Shaping a minibinder against a PUA domain-containing protein

The starting design was a 93-residue minibinder that set its second helix, two strands and their neighboring loops against a PUA domain-containing protein from Thermoplasmata. All structures and binding effects described here were predicted by computation, and none was measured in a laboratory.

The target, possibly one domain of the full protein: MFKKLKEDDLICRFVIDGNDNKIGESIALDGDILIVKSKNKFLGIPLKHVEDVGKALKVKGLINYDKAEEMGKEWYRRNGGLQVGDSG

The starting binder: QSLKEKIKELLSKKDKVFLVGVLEDGKLRIYPEGDLYKSEGQALFLATVTKGKIKVKKFEKDEKISEKEYEEYKKKFLNEVREIIDEFKKAKQ

A model of the two together, with the target as the first chain:
Amino acid sequence: MFKKLKEDDLICRFVIDGNDNKIGESIALDGDILIVKSKNKFLGIPLKHVEDVGKALKVKGLINYDKAEEMGKEWYRRNGGLQVGDSG
Amino acid sequence: QSLKEKIKELLSKKDKVFLVGVLEDGKLRIYPEGDLYKSEGQALFLATVTKGKIKVKKFEKDEKISEKEYEEYKKKFLNEVREIIDEFKKAKQ
């Protein structure tokens, strides 16, 4: 069952922490890093810490938000947000 | 300046454009890939526009949003995305 998990199964999901508090919504997968929109921030969370609990993706263990934000910013830089000036 | 104008500009510059429908203050807003960081709302829909074709994926439904409200938001999202694409195609001719 989990061997069929692919990007379509991992994006557009609710993402919760170990206490079932909502972190945000998954919007992309960058290699082994899940990208989560948390309000106006992007968090990168390694898939090895992510478990599909049916109604949501749950992040196991402690979340290092500083590192998660760093990885999210890196993804965003590569994929669109840092290229705003180009479109003009 | 408007989000619609930014989306049309992206359509002219890129073959593949991501649009996210976000619920903010009871209203659906559409953010292009470069402006999603400006949104603090909940993402409901992801549209991938490739050469004028739309692929839509919906986010997991929040239980606090009724099925009726959700379908209304979905219709608004699809209609607005299609309208933007149609306007872009007209201007491109």

At one side of the interface, binder Leu36 and Tyr37 rested on a patch formed by target Lys37, Phe42 and Tyr76. At the other, binder Lys57, Phe59, Glu60 and Asp62 followed the target from Ile11 to Phe14. Each new design was made from the best one so far, called the parent.

The first design carried Phe18His/Ala43Met. Phe18, in the first strand, had no lasting contact with the target, and Ala43, in the third, only grazed target Glu25. The pair scored far above the start and became the parent. Met43 lay against target Glu25, Ile27 and Lys37, while His18 made no regular contact. The binder also shifted: its Tyr37 gained a backbone hydrogen bond to target Asn40, and its Gly34 and Gly41 lost theirs. Methionine plausibly filled space that alanine could not, but the two replacements were not tested separately.

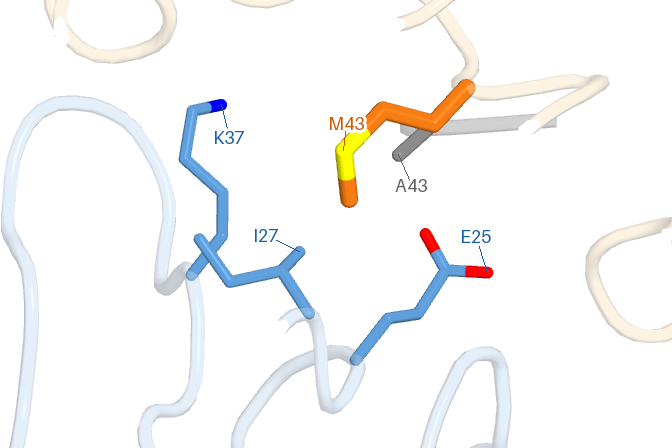
Ala43Met is shown with the old side chain in gray, the new one in orange, and target Glu25, Ile27 and Lys37 in blue. Here and below, any dashes link polar atoms that lie close in one sampled model; only those that persist from model to model count as bonds in the text.

Phe59Leu/Glu60Leu changed two adjacent loop residues. Phe59 had covered target Cys12, Glu25 and Ile27. Glu60 had formed a salt bridge with target Arg13 and hydrogen bonds to the backbone of target Cys12 and Phe14. This design fell far below the parent. No reliable bound arrangement emerged, so the loss of the aromatic ring, the acid or both could have been responsible.

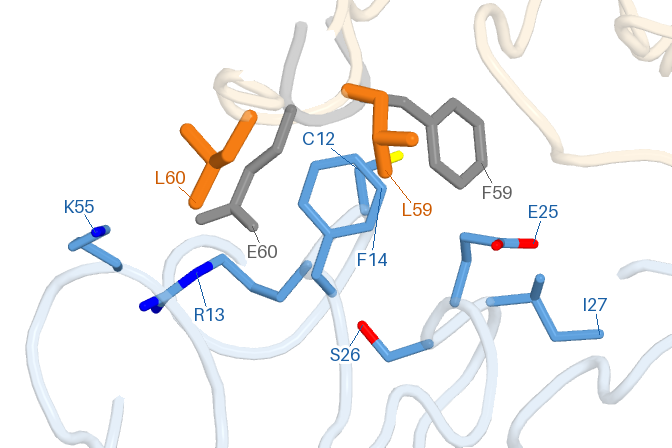
Phe59Leu/Glu60Leu is shown with target Cys12, Arg13, Phe14, Glu25 and Ile27.

Lys61Leu replaced a residue of the same loop that just brushed target Phe14. It scored above the parent and was carried forward. Leucine made equally little contact, although binder Lys57 gained a salt bridge to target Asp8. The contacts at position 61 did not explain the gain, which may have been indirect.

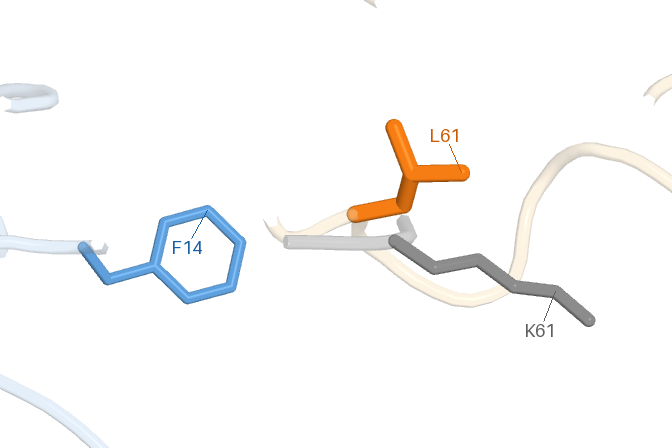
Lys61Leu is shown beside target Phe14.

Glu40Pro altered the loop after the second helix, where glutamate leaned on target Lys39 and Asn40. The result came in below the parent. Proline kept both contacts, so the cost may have lain in the backbone, which proline constrains and deprives of an amide hydrogen.

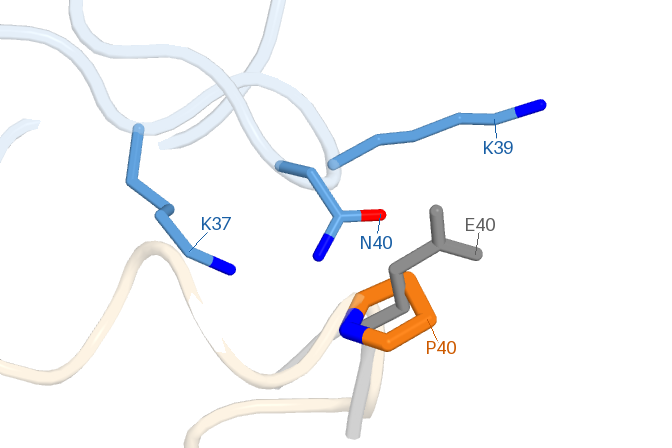
Glu40Pro appears with target Lys37, Lys39 and Asn40.

Asp62Met exchanged a loop acid that rested against target Phe14 for a longer, nonpolar residue. It scored far below the parent. Methionine left Phe14 and only skimmed target Lys22, suggesting that the short aspartate had helped to seat this loop.

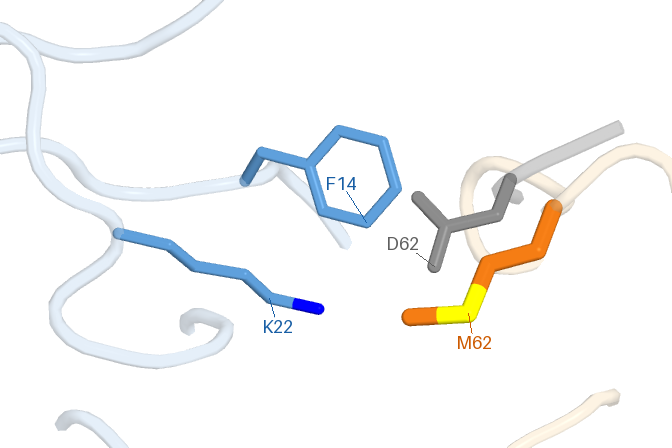
Asp62Met is drawn with target Phe14 and Lys22.

Glu60Val removed the acid that engaged target Cys12, Arg13 and Phe14, this time leaving binder Phe59 intact. The design landed far below the parent. Valine still touched Phe14, but the salt bridge and both hydrogen bonds were gone. Even the bond between the two backbones disappeared, which suggested that the acidic side chain had held the main chain in position.

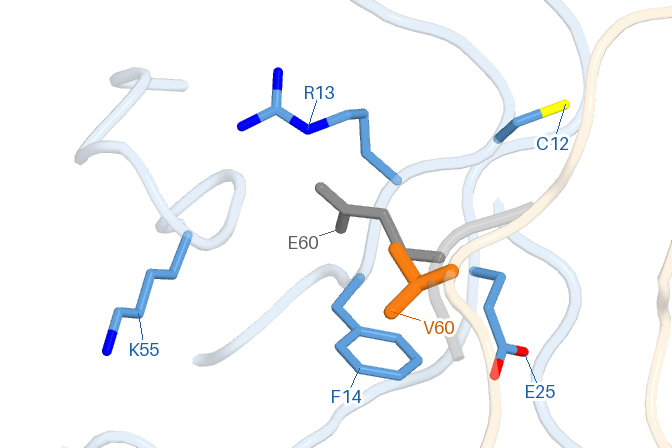
Glu60Val is shown near target Cys12, Arg13 and Phe14.

Glu40Ser shortened the loop residue lying against target Lys39 and Asn40. It scored about level with the parent, which was retained. Serine made only faint contact with those residues and target Lys37, so the glutamate's packing apparently contributed little.

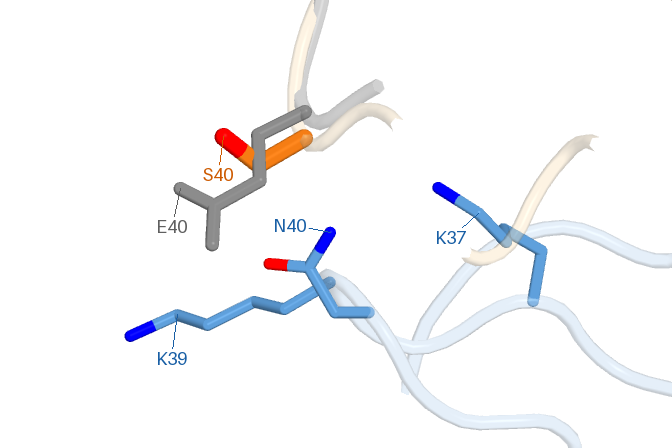
Glu40Ser is drawn beside target Lys37, Lys39 and Asn40.

Gly34Ile added a side chain to the second helix, where glycine had scarcely reached target Phe42 and Tyr76. Scoring above the parent, this design took its place. Isoleucine settled against target Tyr76, Asn79 and Gly80. Nearby, binder Tyr37 gained packing against target Asn40, and binder Glu40 lost it against target Lys39. The new nonpolar side chain probably helped by covering surface at the end of the target helix.

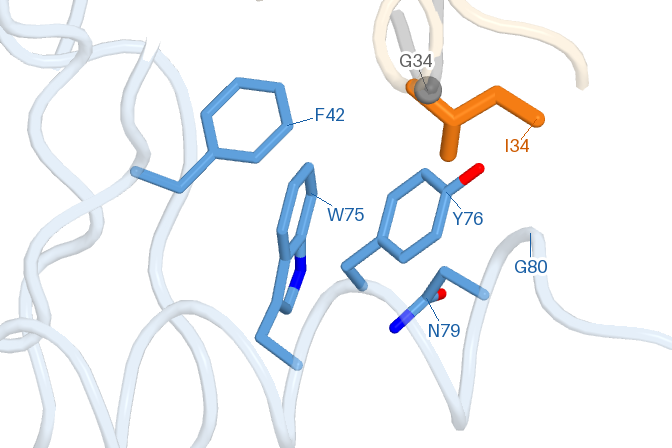
Gly34Ile is shown among target Phe42, Trp75, Tyr76, Asn79 and Gly80.

Ser39Thr added a methyl group to a loop residue whose backbone hydrogen-bonded to target Lys37. The design scored about the same as the parent and was set aside. The bond persisted, as was reasonable for an interaction made through the main chain.

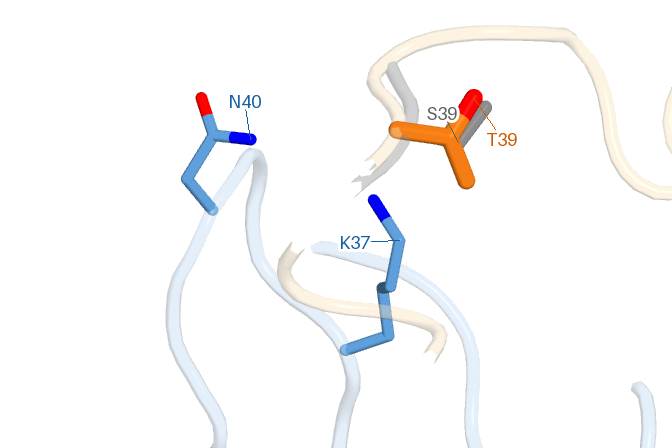
Ser39Thr appears with target Lys37 and Asn40.

Glu33Gly/Lys58Met changed a helix residue that lay against target Trp75 and a fourth-strand residue that grazed target Cys12. Together they scored below the parent. Met58 remained marginal, while Gly33 lost Trp75 and only brushed target Gly81 and Val84. Binder His18 picked up target Val84 and Gly85, but binder Ile34 lost target Tyr76 and Asn79, and binder Lys14 lost a hydrogen bond to that asparagine's backbone. Flexible glycine may have unsettled the helix, although its effect was not isolated.

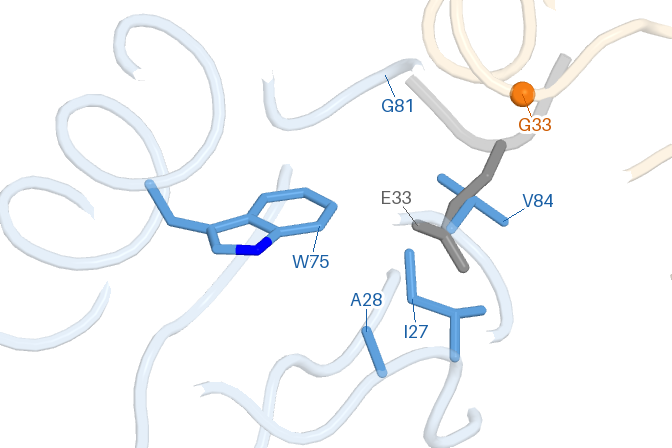
Glu33Gly is shown with target Trp75, Gly81 and Val84.

Ile34Met/Gln42Lys replaced the isoleucine on target Tyr76, Asn79 and Gly80, along with a third-strand glutamine in slight contact with target Glu25. The pair scored level with the parent and was not adopted. Met34 reached target Trp75, Tyr76 and Asn79, and Lys42 formed a salt bridge with Glu25. Such a bridge can add little because both charges give up contact with water, though the two replacements might also have offset each other.

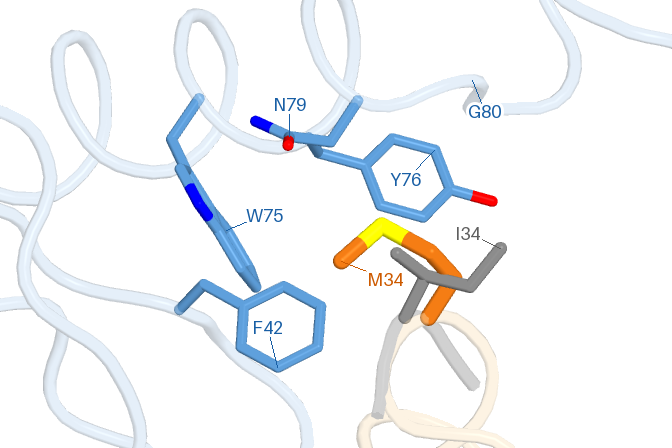
Ile34Met is drawn with target Trp75, Tyr76, Asn79 and Gly80.

Lys57Arg changed a fourth-strand residue that hydrogen-bonded to the backbone of target Asp8 and lay along target Ile11 and Cys12. The score was essentially unchanged, and lysine stayed. Arginine made a salt bridge with Asp8 and kept Cys12, but gave up the backbone bond and Ile11, apparently an even trade.

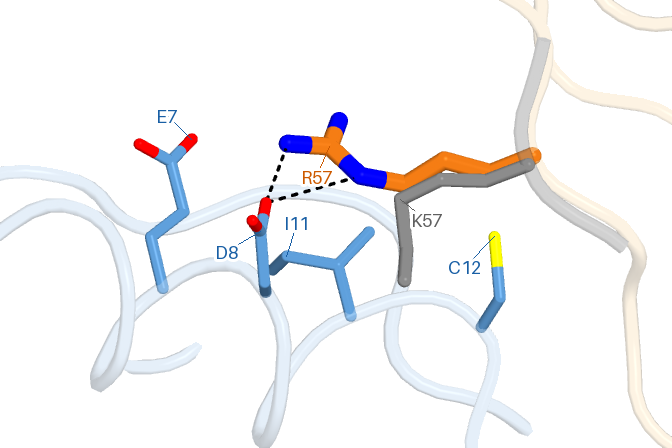
Lys57Arg is shown near target Asp8, Ile11 and Cys12.

Ile34Val trimmed one carbon from the side chain covering target Tyr76, Asn79 and Gly80. It scored on a par with the parent, which kept its place. Valine held those contacts and added target Trp75, so a small branched side chain seemed sufficient here.

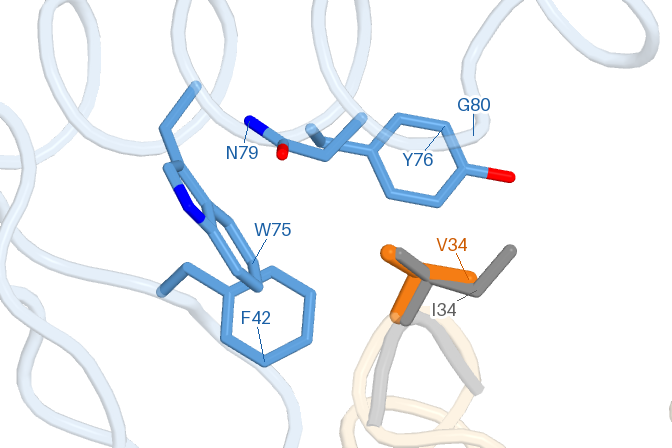
Ile34Val appears among target Trp75, Tyr76, Asn79 and Gly80.

Met43Leu put a branched residue where methionine spanned target Glu25, Ile27 and Lys37. This design roughly matched the parent and was not carried forward. Leucine kept Glu25 and Lys37, while binder Glu33 took up contact with target Ile27. Either nonpolar side chain could apparently lie along the hydrocarbon portions of the two charged target residues.

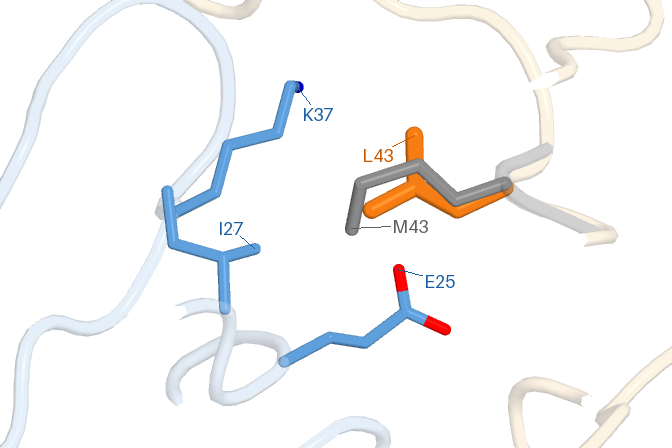
Met43Leu is drawn with target Glu25, Ile27 and Lys37.

Glu40Leu made the loop residue beside target Asn40 nonpolar. It scored neither clearly above nor below the parent, so glutamate remained. Leucine touched both target Lys39 and Asn40. Since serine had also been tolerated, neither charge nor size seemed important here, which supported a backbone explanation for proline.

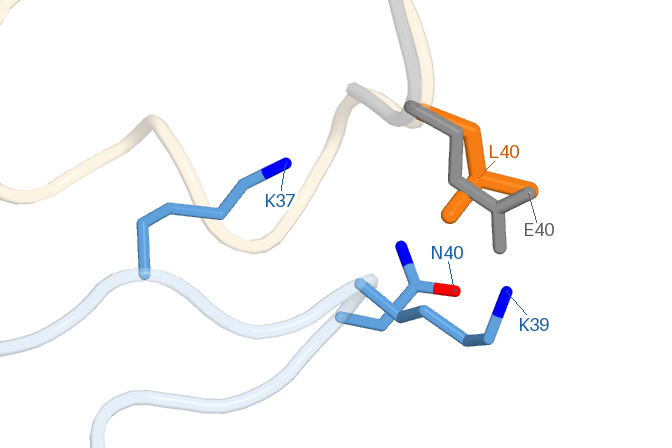
Glu40Leu is shown beside target Lys37, Lys39 and Asn40.

Glu60Asp shortened the acid that paired with target Arg13 and bonded to the backbone of target Cys12 and Phe14. The design scored about even with the parent and did not displace it. Aspartate preserved all these interactions. Set beside valine, it suggested that the carboxylate mattered more than the length of the side chain.

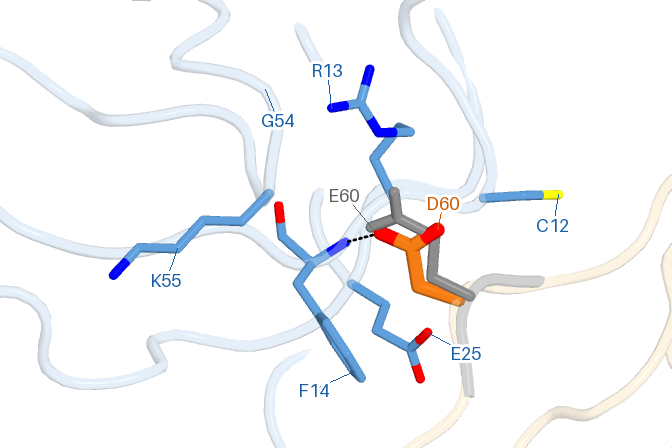
Glu60Asp appears with target Cys12, Arg13 and Phe14.

The best design overall was Phe18His/Gly34Ile/Ala43Met/Lys61Leu. It scored far above the start, and its interface was predicted with confidence.

Its sequence: QSLKEKIKELLSKKDKVHLVGVLEDGKLRIYPEIDLYKSEGQMLFLATVTKGKIKVKKFELDEKISEKEYEEYKKKFLNEVREIIDEFKKAKQ

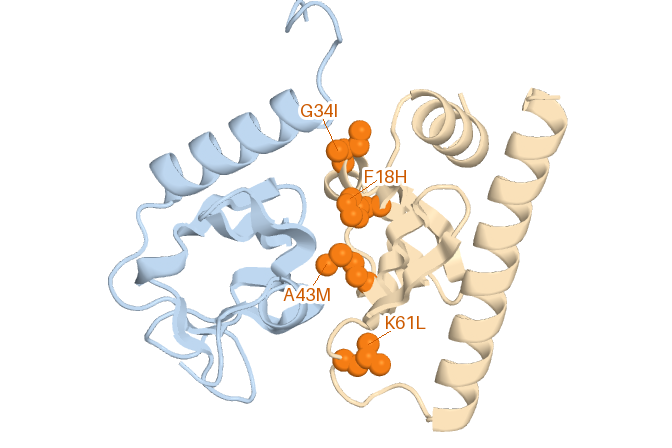
The whole final complex is shown with the target in pale blue, the binder in pale orange, and side chains that differ from the start as orange spheres.

Against this target, the predictions favored an acid at binder position 60, either glutamate or aspartate, to meet target Arg13 and the adjacent backbone. Beside it they preferred leucine to lysine at 61 and aspartate to methionine at 62. They also favored isoleucine, valine or possibly methionine at binder position 34, against target Tyr76 and Asn79, and methionine or leucine at 43, against target Glu25 and Lys37, although these two were only tested alongside binder His18. Binder Leu36, Tyr37 and Phe59 supplied further nonpolar contact but were never varied alone, and either lysine or arginine served at 57, near target Asp8. The binder changes to avoid, as modelled, were nonpolar replacements for the acids at 60 and 62, proline at the otherwise tolerant position 40, and possibly glycine at helix position 33.